# A nanobody against GTP pyrophosphokinase: reading the interface

The surface this nanobody covers belongs to a GTP pyrophosphokinase from Eubacteriales. It is built from two helices and their neighbouring loops, with a hydrophobic patch bordered by mostly acidic side chains. All structures and binding outcomes here come from computation, and none has been measured.

Target sequence: MLEKAIEIAVEAHRGQIDKAGKEYILHPMRVMLRGRNDTEMIVGILHDVVEDTPITIDMLRLEGFSEDILTAIECVTKRRGESYGTFIDRVLTNPLATQVKLYDMEDNMNRDRIPYPTPKDEARFRKYEKYHKVILQQLKEYQKAGLI

Starting nanobody: QVQLQESGGGLVQPGGSLRLSCAASGFTSSIALIGWFRQAPGKEREFVAASFARISLTNYADSVKGRFTISTDNAKNTVYLQMNSLNSGDTAVYYCAAQVTPGKDMDTEEAFDYWGQGTQVTVSS

Numbering is sequential along each chain and follows no antibody scheme. At the start, the binder's CDR2 loop lies across target Glu7, Ile8, Glu11, Pro54, Ile55, Met59 and Glu63, while CDR3 reaches target Glu51, Asp52, Pro54 and Met59. Each candidate edits the binder and is compared with the baseline, the best design so far.

## CDR1 at the interface margin

Leucine in place of Ala32, with methionine in place of Leu33, is predicted to impair binding severely. In the baseline, Ala32 has no stable contact and Leu33 only grazes target Pro54. The candidate cannot be placed reliably on the target, and neither edit can be blamed alone.

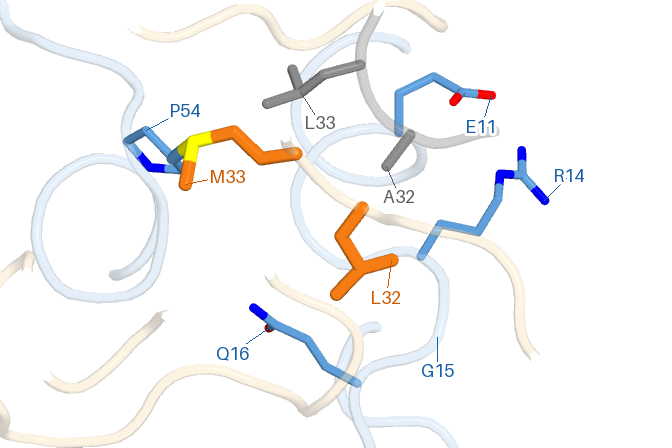
Leucine in place of Ala32 and methionine in place of Leu33, with old side chains gray, new ones orange, and target residues including Arg14 and Pro54 blue. The close-ups each come from a single predicted structure, whose polar contacts are dashed; the text follows the consensus of the predictions, so the two can differ.

Glutamate in place of Ala32 is predicted to be highly damaging. No dependable bound arrangement emerges. Alanine has no steady contact to lose, so the added negative charge may be unwelcome near this acidic surface.

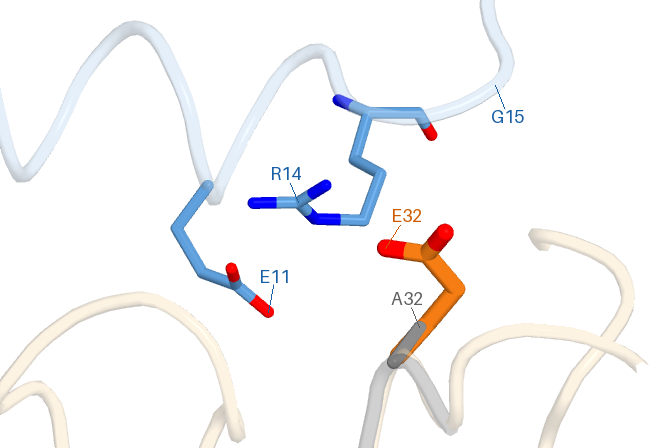
Glutamate in place of Ala32, overlaid on the baseline pose, with target Glu11, Arg14 and Gly15.

## The hydrophobic patch and its acidic border

Asparagine in place of both Phe52 and Lys104 is predicted to impair binding greatly. In the baseline, Phe52 rests on target Pro54 and Ile55, while Lys104 lies against target Asp52 and hydrogen-bonds to the backbone of Glu51. The candidate has no convincing pose, perhaps for want of the ring, the positive charge or both.

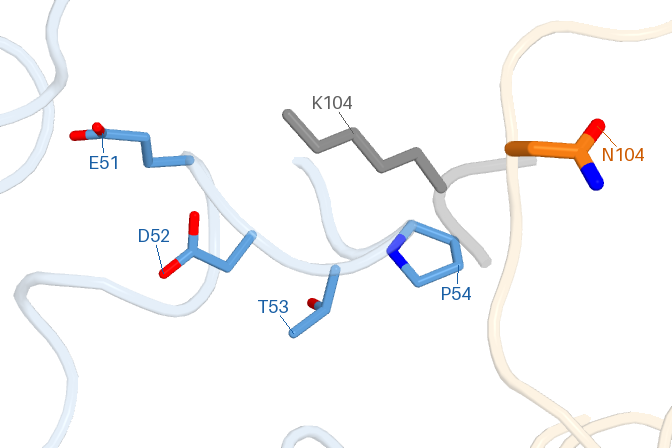
Asparagine in place of Lys104, overlaid on the baseline pose, with target Glu51 through Pro54.

With tryptophan in place of Phe52 and asparagine in place of binder Ile55, the predicted damage is large. That isoleucine normally covers target Glu7, Ile8 and Glu11, and the candidate's placement is uncertain. A bigger ring might crowd target Pro54, or a polar amide might suit the helix poorly.

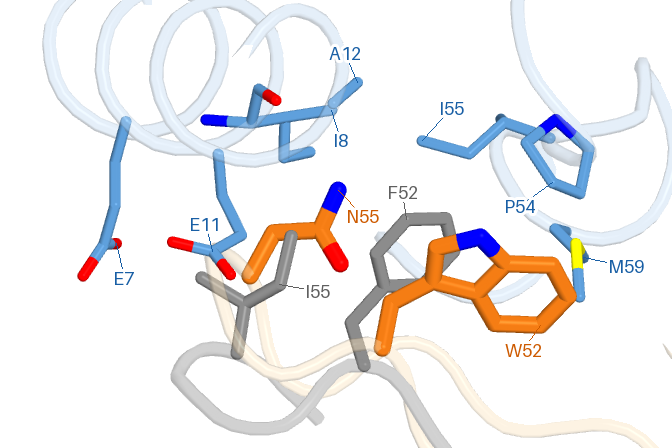
Tryptophan in place of Phe52 and asparagine in place of binder Ile55, overlaid on the baseline pose, with target Ile8, Glu11 and Pro54.

## Loop positions around the main contacts

Aspartate in place of Gly103 is predicted to be very damaging. This CDR3 glycine only brushes target Thr53 and Pro54, yet without it no reliable complex appears. The loop may need glycine's small size or unusual backbone freedom.

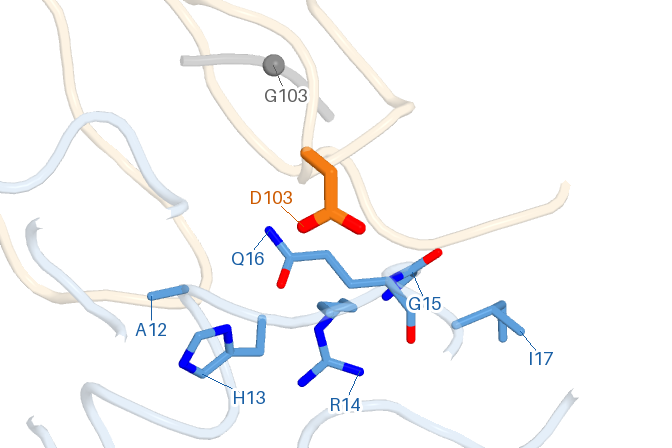
Aspartate in place of Gly103, overlaid on the baseline pose, with target Ala12 through Ile17.

Lysine in place of Ile31 is predicted to impair binding sharply. The candidate finds no clear pose, although Ile31, in CDR1, has no steady target partner. The contacts do not explain this result.

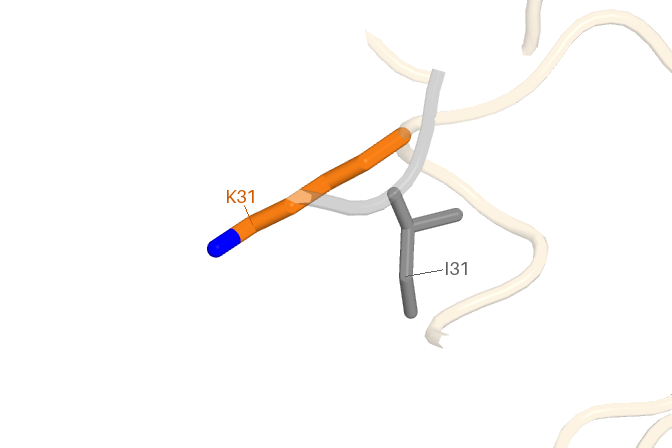
Lysine in place of Ile31, with no target residue close enough to draw.

A candidate with tyrosine in place of Leu33 and proline in place of Ala53 is predicted to have greatly impaired binding. Leu33 skims target Pro54, Ala53 has no lasting contact, and the new contacts cannot be assigned. Tyrosine's bulk or proline's constraint on the CDR2 backbone could be responsible.

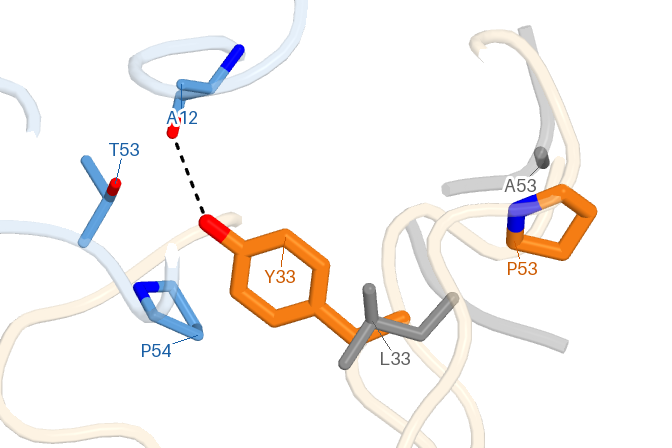
Tyrosine in place of Leu33 and proline in place of Ala53, with target Ala12, Thr53 and Pro54.

Glycine in place of Asp105 is predicted to be strongly damaging. The aspartate makes only marginal contact with target Pro54, but the candidate has no trustworthy placement. One possibility is that another glycine leaves CDR3 too flexible.

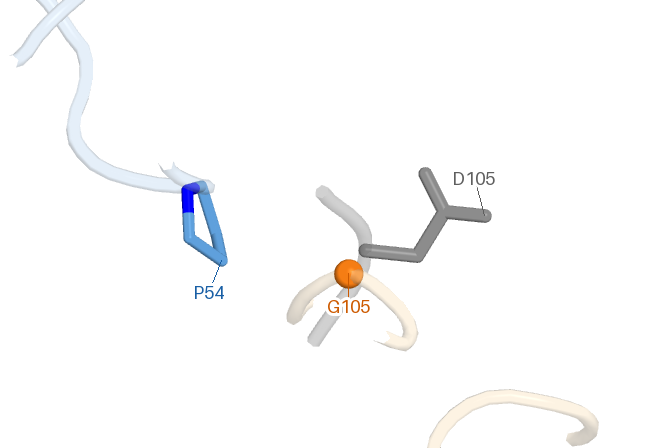
Glycine in place of Asp105, with target Pro54.

## The first target helix and the loop beyond it

Leucine in place of binder Ile55, together with threonine in place of Asp105, is predicted to improve binding. Where isoleucine meets target Glu7, Ile8 and Glu11, leucine meets only Glu11, and threonine grazes target Pro54 as aspartate does. Elsewhere, binder Pro102 settles against target Gly15 and Gln16, while binder Met106 leaves target Met59.

Removing a negative charge near an acidic surface may help, as may the new Pro102 contacts, but neither edit is tested alone. Both enter the baseline.

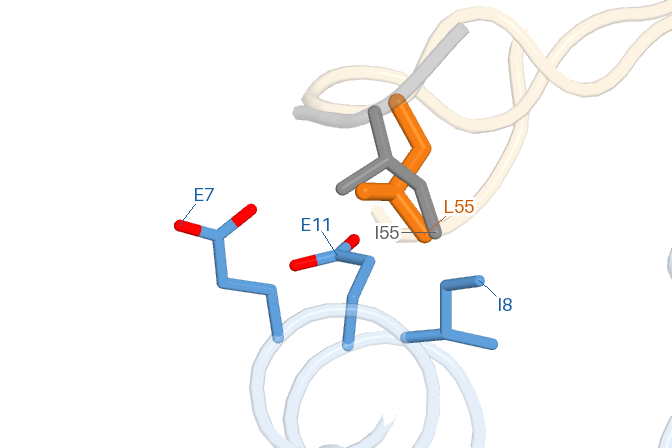
Leucine in place of binder Ile55, with target Glu7, Ile8 and Glu11.

Aspartate in place of Arg54 is predicted to impair binding severely. The baseline arginine lies against target Glu11 and forms a salt bridge with it, despite the nearby positive charge of target Arg14. The candidate has no dependable pose, plausibly because a short acid turns attraction to Glu11 into repulsion.

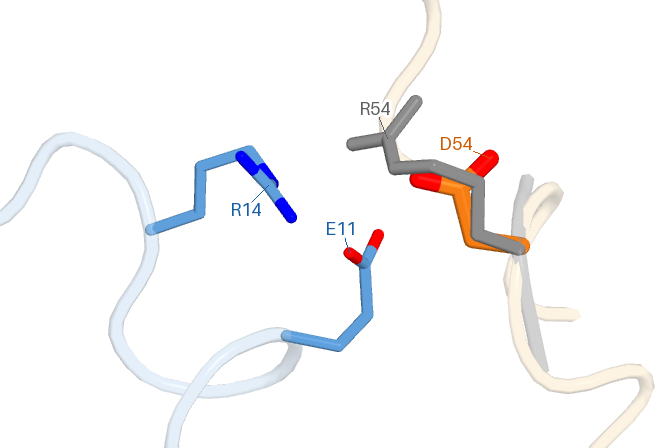
Aspartate in place of Arg54, with target Glu11 and Arg14.

On its own, leucine in place of Ala32 is predicted to be advantageous. Unlike alanine, it reaches target Arg14, whose long side chain offers nonpolar surface as well as charge. This casts suspicion on Met33 in the earlier pairing, although the baseline has also changed since then. Leu32 is carried forward.

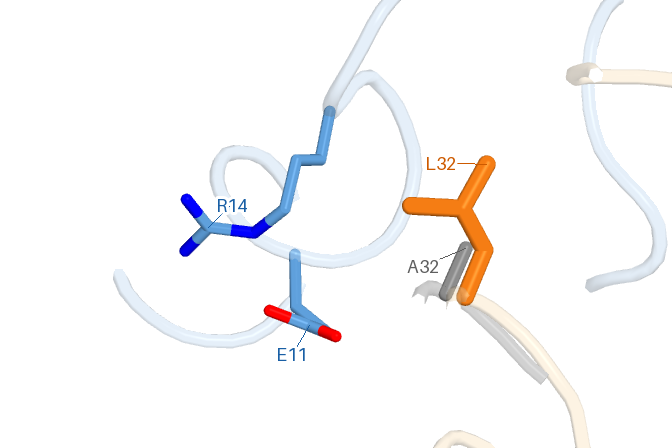
Leucine in place of Ala32, with target Glu11 and Arg14.

## Around target Pro54 and Met59

Asparagine in place of Thr58, combined with isoleucine in place of Thr105, is predicted to be highly damaging. The threonines lightly touch target Met59 and Pro54, respectively, and the candidate cannot be positioned with confidence. Such faint contacts leave the loss unexplained.

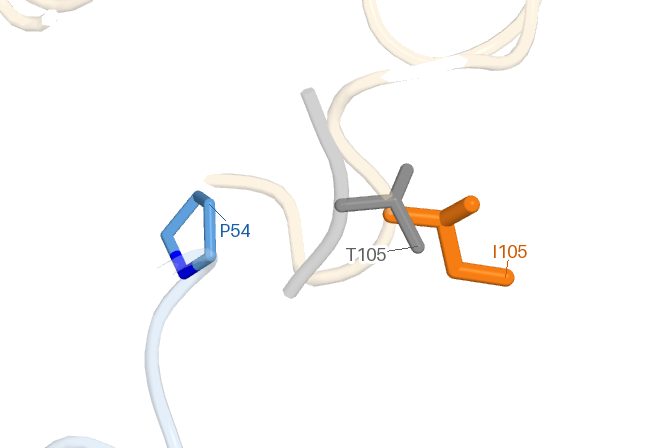
Isoleucine in place of Thr105, overlaid on the baseline pose, with target Pro54.

Phenylalanine in place of Leu57 is predicted to improve binding. The ring keeps leucine's contacts with target Ile8, Ile55 and Glu63 and adds Met59, so it probably fills the patch between the helices more fully. The gain comes even though binder Phe52, Leu55 and Met106 lose contact with target Ala12, Glu7 and Met59, respectively. Phe57 joins the baseline.

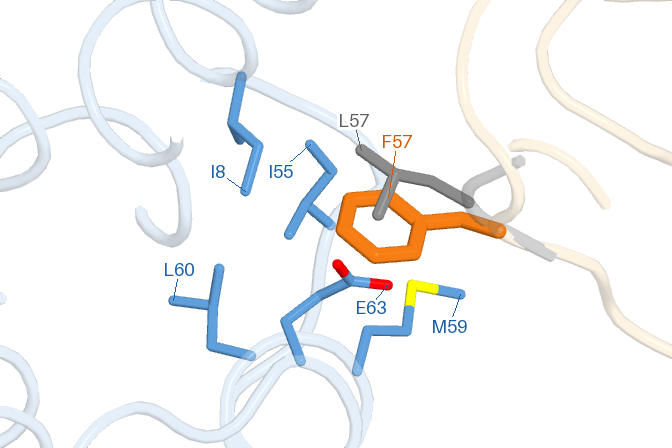
Phenylalanine in place of Leu57, with target Ile8, Ile55, Met59, Leu60 and Glu63.

Isoleucine in place of Leu33 is predicted to be tolerated, with binding about unchanged. It sits against target Pro54, which leucine only brushes, so a closer contact need not bring a benefit. The baseline keeps Leu33.

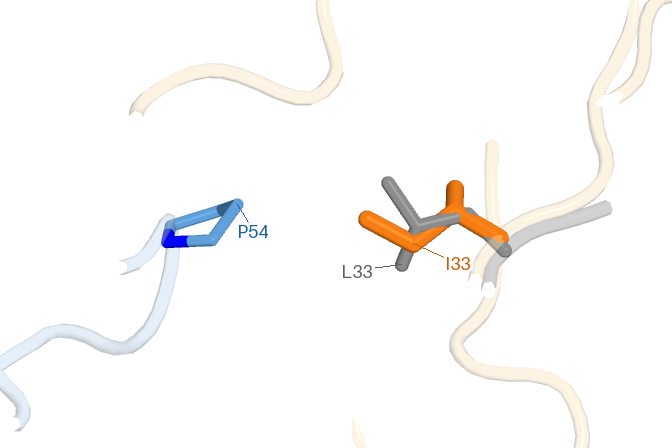
Isoleucine in place of Leu33, with target Pro54.

## CDR3 and CDR1 against the target loops

Serine in place of Gly103 and phenylalanine in place of Met106 are together predicted to impair binding greatly. Serine retains glycine's light touch on target Thr53 and Pro54 but not Asp52, and phenylalanine rests on Pro54 as methionine does. These small differences do not account for so large a loss.

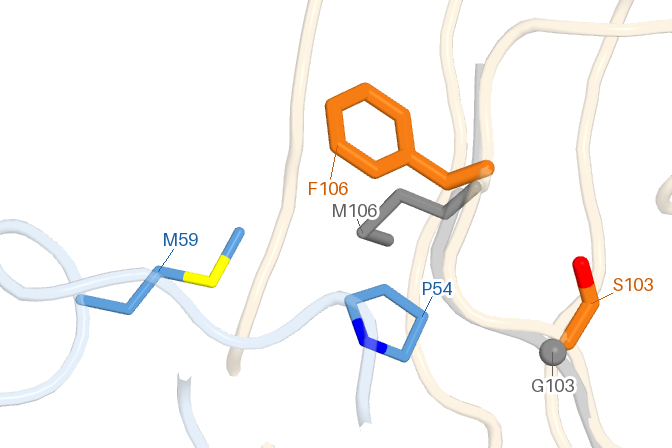
Serine in place of Gly103 and phenylalanine in place of Met106, with target Pro54 and Met59.

Aspartate in place of Leu32, with tyrosine in place of Pro102, is predicted to be very damaging. In the baseline, Leu32 leans on target Arg14 and Pro102 on target Gly15 and Gln16, whereas the candidate has no reliable pose. The result echoes glutamate at position 32, but losing proline's rigidity could matter too.

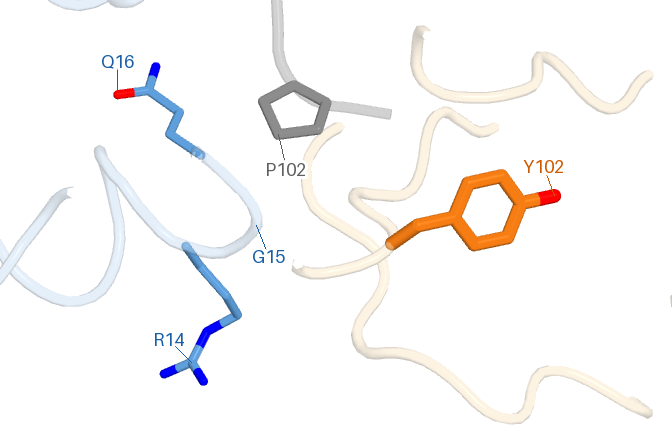
Tyrosine in place of Pro102, overlaid on the baseline pose, with target Arg14, Gly15 and Gln16.

## The interface as a whole

The best design in the series carries Leu32, Leu55, Phe57 and Thr105. It is predicted to bind far better than the start, with a confidently modelled interface.

Final nanobody: QVQLQESGGGLVQPGGSLRLSCAASGFTSSILLIGWFRQAPGKEREFVAASFARLSFTNYADSVKGRFTISTDNAKNTVYLQMNSLNSGDTAVYYCAAQVTPGKTMDTEEAFDYWGQGTQVTVSS

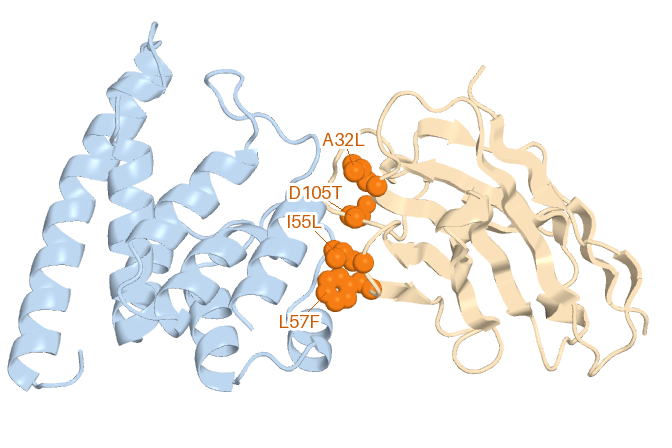
The final complex, with the target pale blue, the binder pale orange, and side chains that differ from the start as orange spheres.

The predictions favor a hydrophobic CDR2, with aromatic Phe52 on target Pro54 and Ile55, aromatic Phe57 across target Ile8, Ile55, Met59 and Glu63, and aliphatic Leu55 on target Ile8 and Glu11. At the acidic border they favor long, positive side chains, with binder Arg54 pairing with target Glu11 and binder Lys104 lying against target Asp52. Nonpolar binder residues cover the target loops: Leu32 on Arg14, Pro102 on Gly15 and Gln16, and Met106 on Pro54. Single edits support Leu32, Arg54 and Phe57, while the other preferences rest on contacts and paired edits.

In the binder, the predictions argue against acids at positions 32, 54 and 103, lysine at 31 and glycine at 105. Less certainly, they disfavor polar replacements at 52 and 55. They also favor keeping Ile31 and Gly103, which appear to matter despite having little or no contact with the target.